The target is a type II toxin-antitoxin system RelE/ParE family toxin from Streptomycetaceae.

Target sequence: MSRYRITYSHRAETGLASLAPGVRTQVESQIARSVGNDPYGHGSAPVGKDKDLRDATIGRFVIIRYKITSNALVVTVLRAVAPW

Starting nanobody, numbered sequentially rather than by an antibody scheme: QVQLQESGGGLVQAGGSLRLSCAASGNIDNIILVGWYRQAPGKERELVASIFSSGATNYADSVKGRFTISRDNAKNTVYLQMNSLKPEDTAVYYCAAVDFDLLTGFNIGESSYIYWGQGTQVTVSS

Predicted complex (target, then binder):
């Protein structure tokens, strides 16, 4: 499993619900493997001054915004949108 | 609200280069995508290049390999480096931005860009 527990806000769930169920499963799995293991890592960028609020591209298809609560080892996905 | 200000346009000979700047000010933390559009006289406005807050980029086929979009987060400025310019690149270039909080639906299109600059003229002479 990933180092960080991934949780999803209502708004993020709504965004992901527009994907076909198989595609959604793939995107969620990719989030767990990439962001869940290295939430500060490559492919992400901080939002403003808050290094724990970040945007990342998942599978070159979806951009997510997430918040890191590092002392609890939790990542909360706040939003998901398609870049195209 | 967000204000976008373009600069760097001008007259240049074919084969030359220009760098456009789009400075963003105001409540910019919710901007997830900045795009450069262009519109030549008598033509429809077209997306030239875009850059996401994550750093991911996209280009129109007509400019791939010649134009590069980039971002300087410290200056809240997006750049369009235009190399090997051709007369057909002559247009008014607009900077535009998508706000995450105002975005409806999952897909992003031209109507998703709600903030627009005033435009900067690029003229490429032969």
């Amino acid at each position: 499993m990933s180092r960080y527990r991934i949780t999803y806000s209502h708004r993020a769930e709504t965004g992901l619900a527009s994907l076909a169920p198989g595609v959604r499963t793939q995107v969620e799995s990719q989030i767990a493997r990439s962001v869940g293991n290295d939430p500060y890592g490559h492919g992400s960028a901080p939002v403003g001054k808050d290094k724990d609020l970040r945007d990342a591209t998942i599978g070159r298809f979806v951009i997510i915004r997430y918040k890191i609560t590092s002392n609890a080892l939790v990542v909360t996905v706040l939003r998901a949108v398609a870049p195209w | 609200q967000v204000q976008l200000q373009e600069s760097g346009g001008g007259l240049v000979q074919a084969g030359g280069s220009l760098r456009l700047s789009c400075a963003a000010s105001g409540n910019i933390d919710n901007i997830i995508l900045v795009g450069w559009y262009r519109q030549a006289p008598g033509k429809e406005r077209e997306l030239v290049a875009s850059i996401f807050s994550s750093g991911a980029t996209n280009y129109a086929d007509s400019v791939k390999g010649r134009f590069t979009i980039s971002r300087d987060n410290a200056k809240n400025t997006v750049y369009l480096q235009m190399n090997s310019l051709k007369p057909e690149d002559t247009a008014v270039y607009y900077c535009a931005a998508v706000d995450f909080d105002l975005l409806t639906g999952f897909n992003i299109g031209e109507s998703s860009y709600i903030y627009w600059g005033q435009g900067t003229q690029v003229t490429v002479s032969s």

All structures and all gains or losses in binding described here come from computation, and none has been checked by experiment.

The first variant makes the edit F100L in the nanobody's CDR3. The starting design cannot be placed reliably on the target, so F100 has no known contacts. The variant is a better predicted binder and becomes the reference, the best design so far, on which edits are made and judged. L100 lies against target strand residues R65, R79 and V81, with a backbone hydrogen bond to R79. Leucine probably fits among valine and the aliphatic stems of the arginines more easily than a rigid ring does.

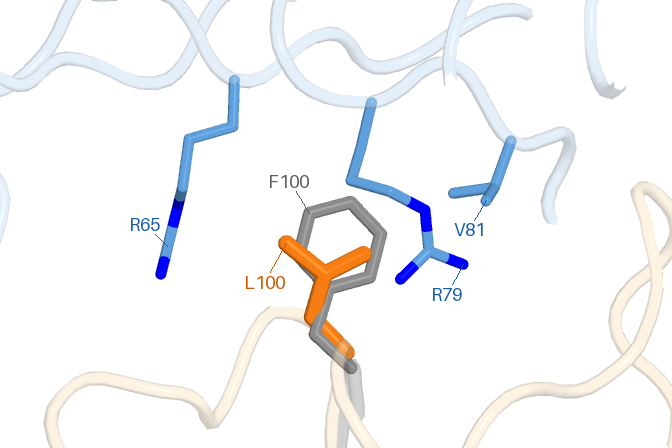
F100L beside target R65, R79 and V81, with the old side chain gray, the new one orange and target residues blue. The close-ups each come from a single predicted structure, whose polar contacts are dashed; only those that persist from model to model count as bonds in the text.

I31W in CDR1 is paired with S53Y in CDR2. I31 has no consistent contact, while S53 touches and hydrogen-bonds to target D55. The pair is expected to reduce affinity sharply and is dropped. The nanobody no longer settles into a dependable pose. Tyrosine may be too large for the place beside D55, though the tryptophan could also be responsible.

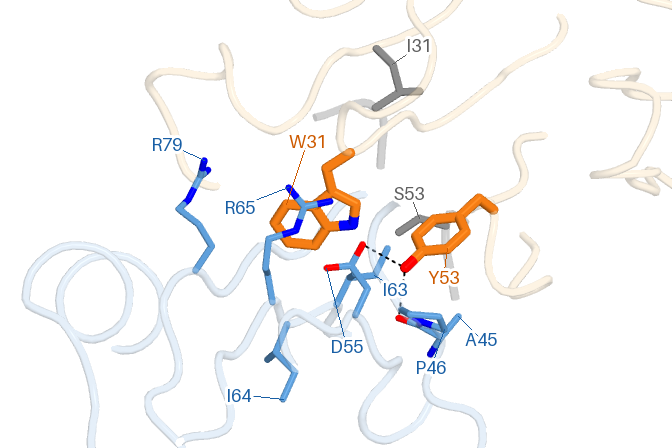
S53Y and I31W, with target residues including D55, I63 and R65.

D29S and N30W alter neighbors in CDR1. D29 rests against target V47 and hydrogen-bonds through its backbone to target R65, to which N30 also hydrogen-bonds. This variant is a poorer predicted binder, so the reference stands. S29 keeps the backbone bond but leaves V47, and W30 only grazes R65. Those losses seem to outweigh a new salt bridge from binder D101 to target R11.

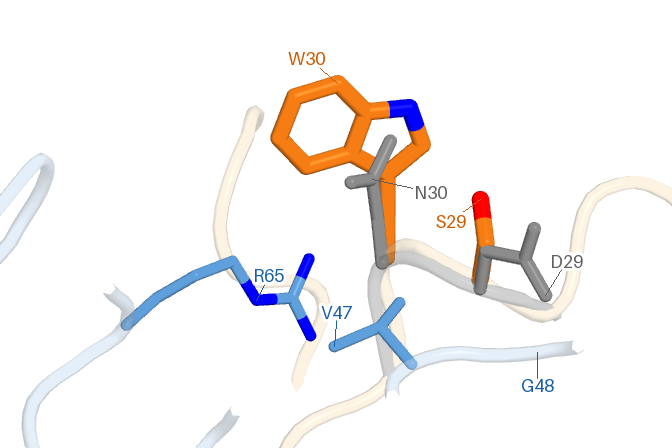
D29S and N30W near target V47, G48 and R65.

Next come A56L in CDR2 and G109K in CDR3. Binder A56 touches target T57, and G109 has no lasting contact. Together they are expected to enhance affinity, and both enter the reference. L56 reaches target I63 as well as T57, and binder S54 gains contact with target D55, although N30 loses its bond to R65. Added hydrophobic contact is a plausible cause, but K109, while it stays off the target, could contribute indirectly.

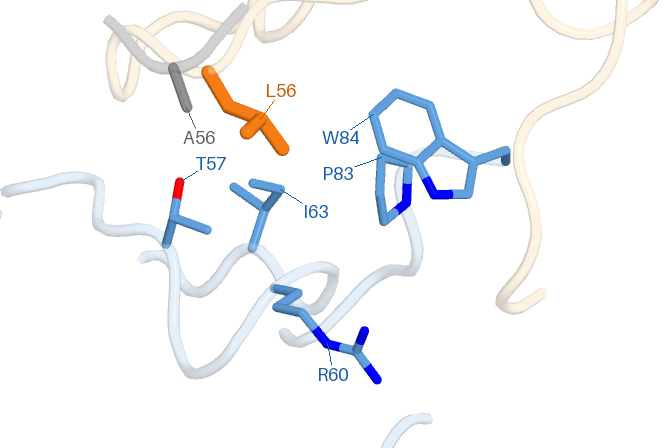
A56L with target T57, R60, I63, P83 and W84.

S54T changes a CDR2 serine that sits against target D55 and A56 and hydrogen-bonds to target T57. The result is a better predicted binder and the new reference. T54 preserves these interactions and adds I63. Elsewhere, binder L100 gains contact with V81 and L103 a backbone bond to R11, while S53 nestles less closely against D55. Threonine likely suits this strand surface because it keeps the hydroxyl and offers a methyl group to the isoleucine.

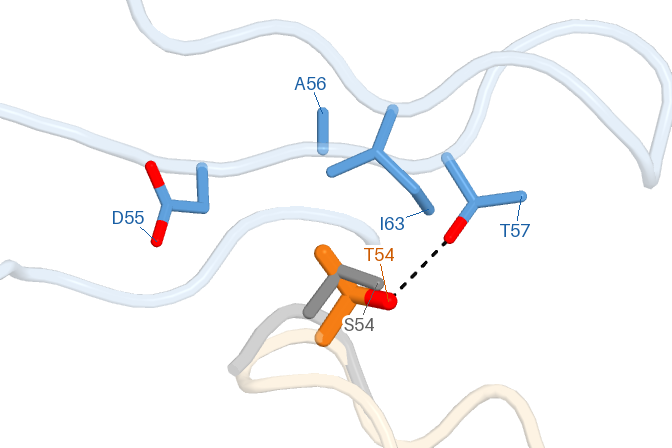
S54T against target D55, A56, T57 and I63.

N107M replaces a CDR3 asparagine that leans on the target's terminal W84 and hydrogen-bonds to its backbone. Predicted affinity is essentially unchanged, and the edit is not kept. M107 still touches W84 but makes no hydrogen bond, and binder I32 loses contact with target I63. Nonpolar contact with the tryptophan may make up for the missing bond.

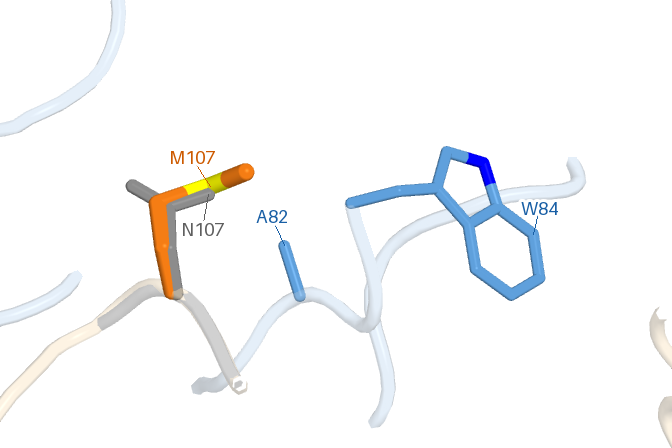
N107M beside target A82 and W84.

T54D is combined with D101N in CDR3. T54 contacts target D55, A56 and I63 and hydrogen-bonds to T57, while D101 makes a backbone bond to target R11. The variant is neither a better nor a poorer predicted binder, and the reference stays. D54 gives up D55 and I63 but bonds to both the side chain and backbone of T57. N101 merely brushes R79, and binder L103 loses its backbone bonds to R11 and R79. Gains by binder N30, F52 and S53, at R65, T57 and D55 respectively, may balance these losses.

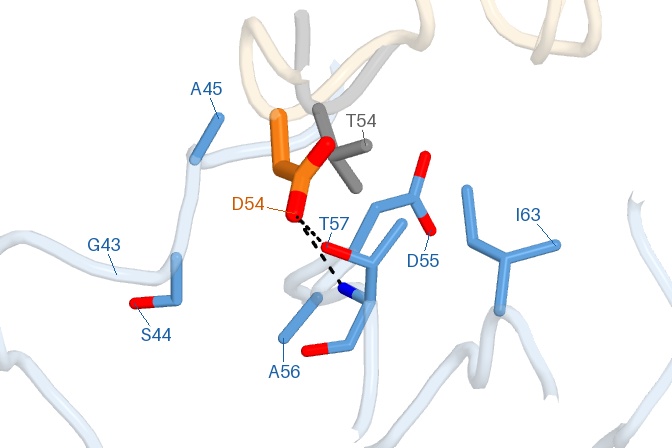
T54D with nearby target residues including D55, A56, T57 and I63.

L100Y edits the leucine that lies against target R65, R79 and V81. A large reduction in affinity is expected, so leucine stays. Y100 touches the arginines but loses V81 and the backbone bond to R79. Binder G105 picks up a backbone bond to R79, but D29 parts from V47 and R65, and L103 loses its bond to R11. The ring appears to fit badly enough to disturb both CDR1 and CDR3.

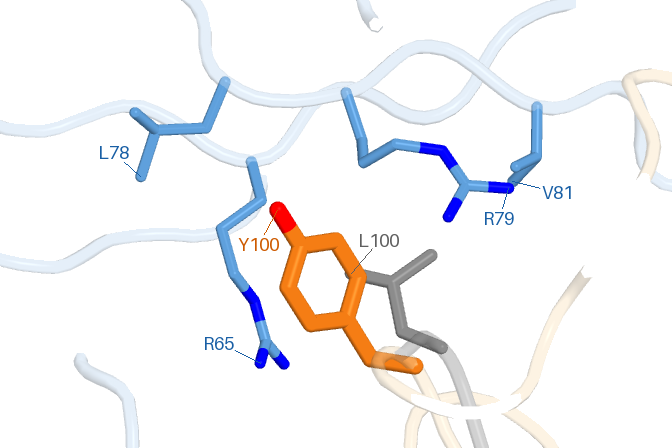
L100Y among target R65, L78, R79 and V81.

S53G and L56M both fall in CDR2. S53 hydrogen-bonds to target D55, and in the current reference L56 only skims target T57, R60 and I63. This poorer predicted binder is set aside. G53 has no hydroxyl for D55 and just grazes A45, while M56 shifts to P83. Binder T54, L100 and I108 lose contact with I63, V81 and A82 respectively. Losing the bond to D55 may loosen the loop, though methionine's share cannot be separated.

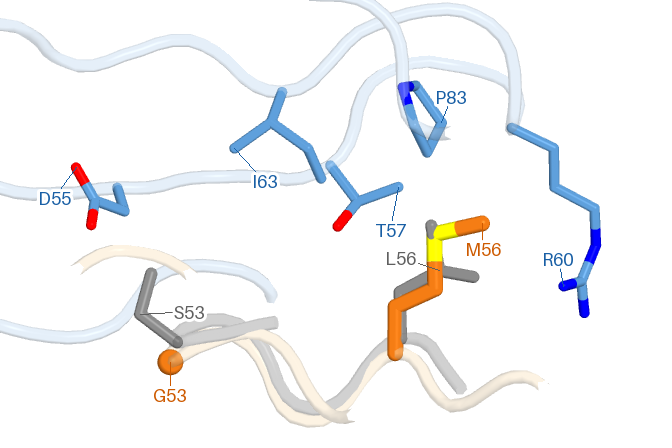
L56M and S53G with target D55, T57, R60, I63 and P83.

The next variant joins N30D in CDR1 with F52Y in CDR2. N30 is now only in light contact with target R65, and F52 rests on target I63 and P83. Expected affinity stays about level, and neither edit is adopted. D30 forms a salt bridge with R65, and Y52 adds a hydrogen bond to the P83 backbone. Binder D101 also pairs with R11, and F106 reaches V62. However, binder I108 loses its backbone bond with A82 and its contact with A82 and P83, which perhaps cancels the gains.

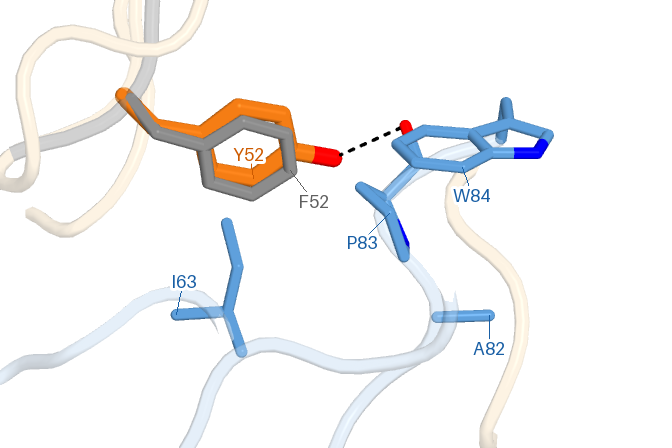
F52Y beside target I63, A82, P83 and W84.

L56I swaps in an isomer for the leucine that lightly touches target T57, R60 and I63. It is expected to reduce affinity and is not carried forward. I56 contacts only T57, and binder T54 loses I63. Branching closer to the backbone probably changes how CDR2 sits on the strands, so shape seems to matter here as well as hydrophobicity.

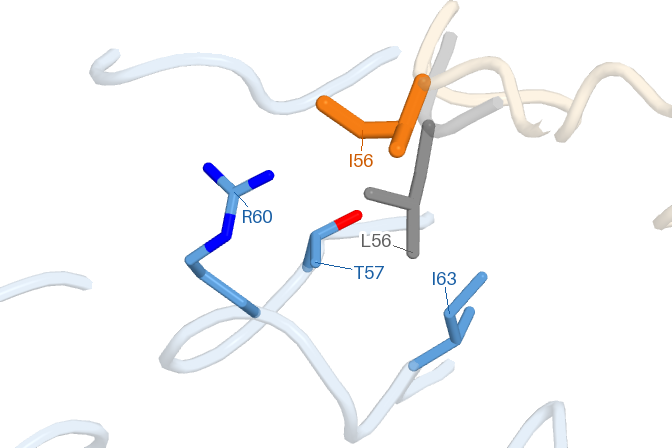
L56I near target T57, R60 and I63.

S53T in CDR2 comes with S112D in CDR3. S53 hydrogen-bonds to target D55, whereas S112 has no regular partner on the target. The two give a better predicted binder, which becomes the reference. T53 retains the hydrogen bond and D112 stays clear of the target. Binder I32 gains contact with D55, while I108 no longer presses against A82 and P83. The contacts do not clearly explain the gain. Threonine might steady the loop, or aspartate might favor the arginine-rich target from a distance.

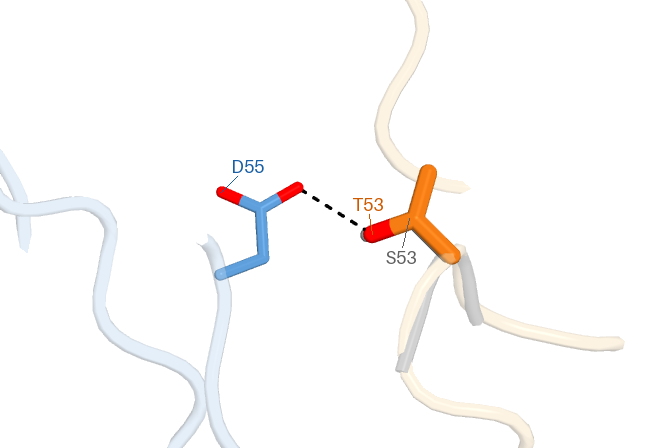
S53T beside target D55.

N107K puts lysine in place of the asparagine that touches target W84 and bonds to its backbone. No real change in affinity is expected, and asparagine remains. Like methionine, K107 keeps the contact without the hydrogen bond, which suggests that the bond is dispensable when a long side chain can lie along the tryptophan.

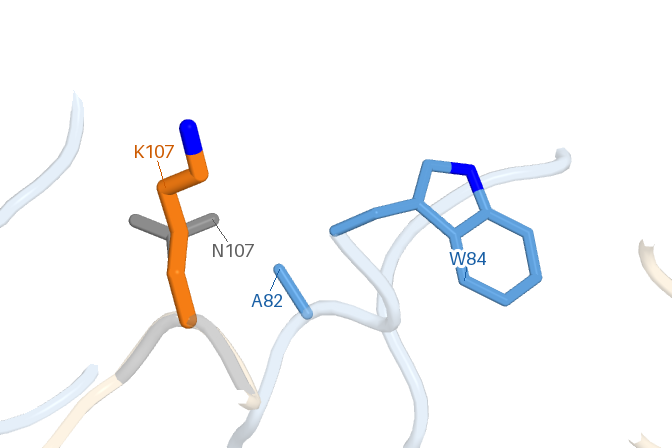
N107K with target A82 and W84.

D29T is tried together with T54Y. D29 contacts target V47 and makes a backbone bond to R65, and T54 meets target D55, A56, T57 and I63. The variant is a much poorer predicted binder and is discarded. T29 keeps only the backbone bond. Y54 trades all of threonine's contacts for A45, and binder I32 loses D55 and I63. Renewed contacts from binder N30 to R65 and from I108 to A82 and P83 do not compensate. Tyrosine is probably too big for the site, although the edit at 29 may add to the cost.

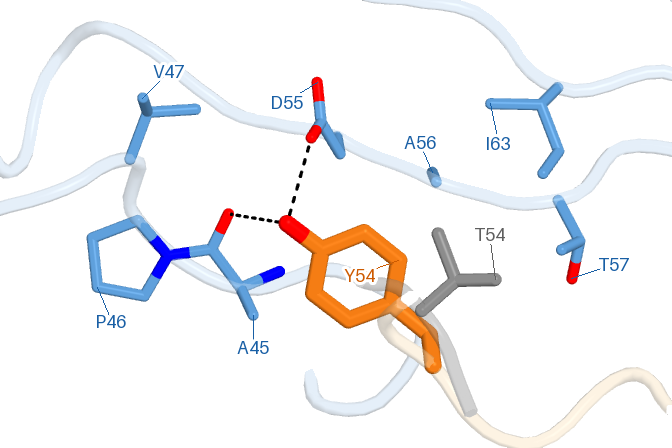
T54Y with target residues including A45, D55, A56, T57 and I63.

D29Y and F106Y introduce tyrosines into CDR1 and CDR3. D29 touches target V47 and bonds to R65. F106 sits between the target's G15, S18 and L19, at the end of a helix, and its A80, V81 and A82, sharing a backbone hydrogen bond with A82. The combination is expected to reduce affinity greatly, and the reference is retained. Both tyrosines keep the old contacts, while binder I32 loses D55 and L100 loses V81. So little visible change leaves the drop largely unexplained. Burying a hydroxyl at 106 or removing a negative charge near R65 could be costly.

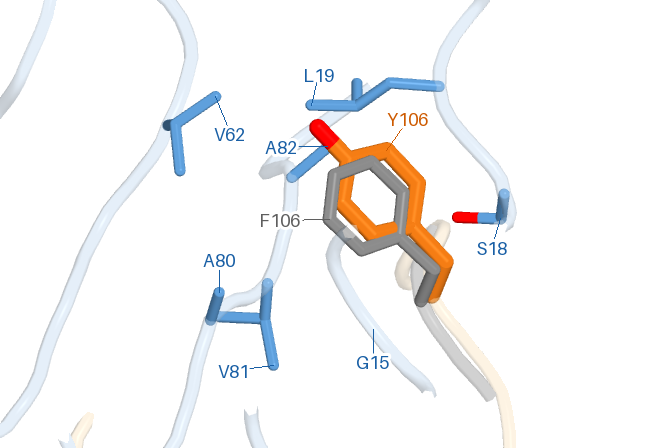
F106Y among target G15, S18, L19, V62, A80, V81 and A82.

S50H in CDR2 accompanies F106Q. S50 has no persistent contact, and F106 fills the mostly nonpolar pocket between target G15 to L19 and A80 to A82. This is a far poorer predicted binder, and neither edit is kept. H50 scarcely reaches W84, and Q106 holds on to S18 alone, losing the backbone bond with A82. Binder I32 and L100 part from D55 and V81, and N107 loses its bond to W84. Poor filling of the pocket by polar glutamine is the likeliest cause, though it is not tested alone.

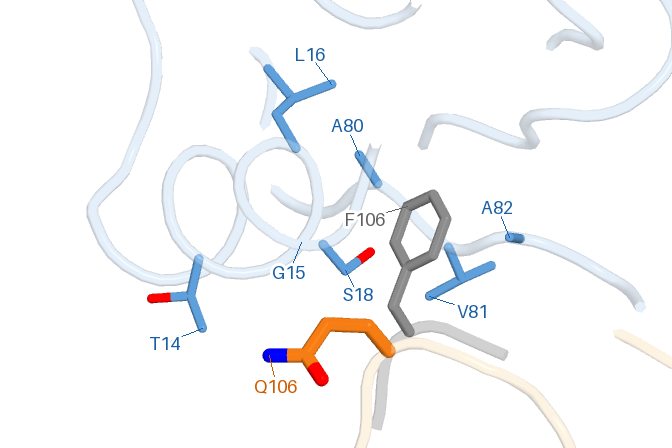
F106Q with target residues including G15, S18, A80, V81 and A82.

L100W enlarges the residue set against target R65, R79 and V81. Expected affinity falls steeply, so L100 is kept. W100 retains these contacts and the backbone bond to R79 and even reaches I64, but binder L103 loses V81. As with phenylalanine and tyrosine, the site seems to accommodate a ring poorly, however many residues it touches.

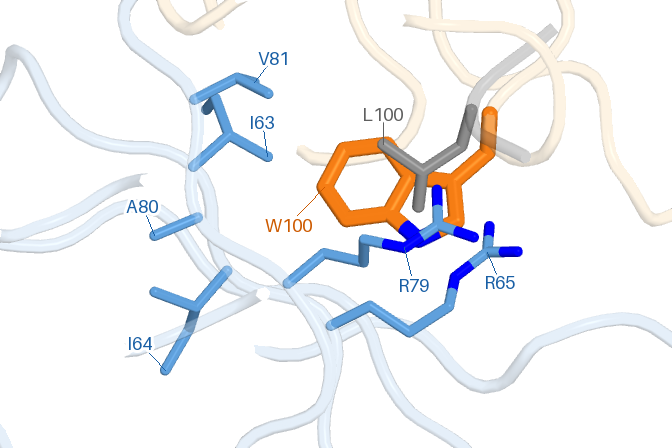
W100 replacing L100 among target I63, I64, R65, R79, A80 and V81.

L100E and F106H change the CDR3 residues that cover target R65, R79 and V81 and occupy the pocket beside the target helix. The variant is expected to reduce affinity severely and is rejected. No reliable pose is found for it. Although glutamate could in principle pair with the arginines, making both positions polar probably removes too much hydrophobic contact.

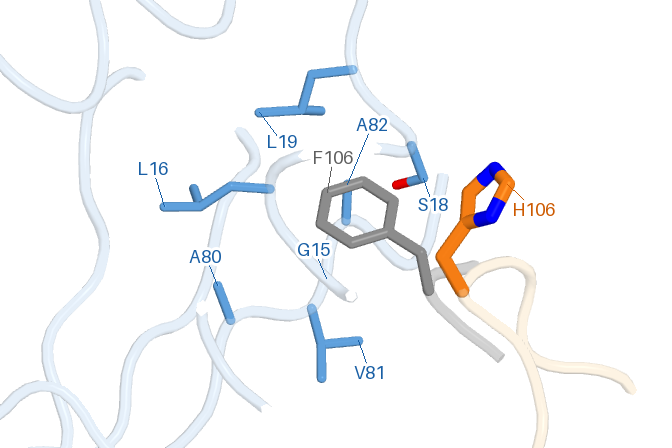
F106H with target G15, L16, S18, L19, A80, V81 and A82.

The best design overall carries S53T, S54T, A56L, F100L, G109K and S112D. It is a far better predicted binder than the start, and its interface is modelled with confidence.

Final sequence: QVQLQESGGGLVQAGGSLRLSCAASGNIDNIILVGWYRQAPGKERELVASIFTTGLTNYADSVKGRFTISRDNAKNTVYLQMNSLKPEDTAVYYCAAVDLDLLTGFNIKESDYIYWGQGTQVTVSS

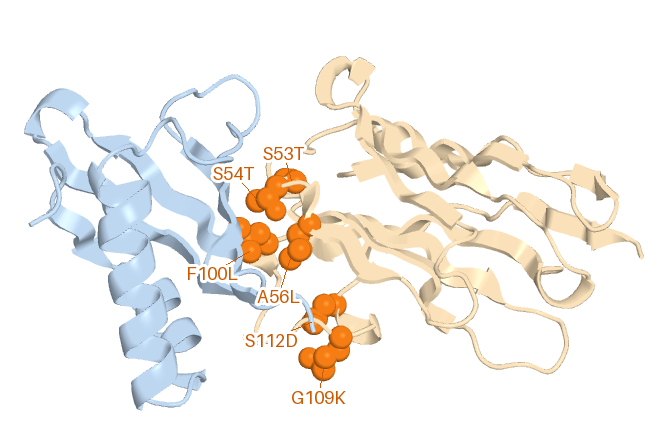
The whole final complex, with the target pale blue, the binder pale orange and side chains that differ from the start as orange spheres.

For this target, the predictions favor hydrophobic side chains of well-matched size in CDR3. Binder position 100 prefers leucine against target R65, R79 and V81, and does poorly with aromatic rings. Phenylalanine at 106 fills the pocket between the helix and target A80 to A82, and every variant with a more polar residue there fares much worse, though each includes a second edit. Backbone hydrogen bonds from binder L100, D101, L103, F106 and I108 tie the loop to target R11, R79 and A82. Position 107, against target W84, accepts asparagine, methionine or lysine.

In CDR2, the predictions favor small hydroxyl-bearing residues at 53 and 54, with threonines bonding to target D55 and T57, and disfavor variants with tyrosine at either. Binder F52 and L56 cover target I63 and P83, and leucine does better at 56 than isoleucine. In CDR1, I32 meets target D55 and I63, and D29, beside V47 and R65, is best left alone, since all the paired edits that replace it lower predicted affinity. Extra bulk or new salt bridges bring no predicted benefit here when they come at the expense of existing contacts.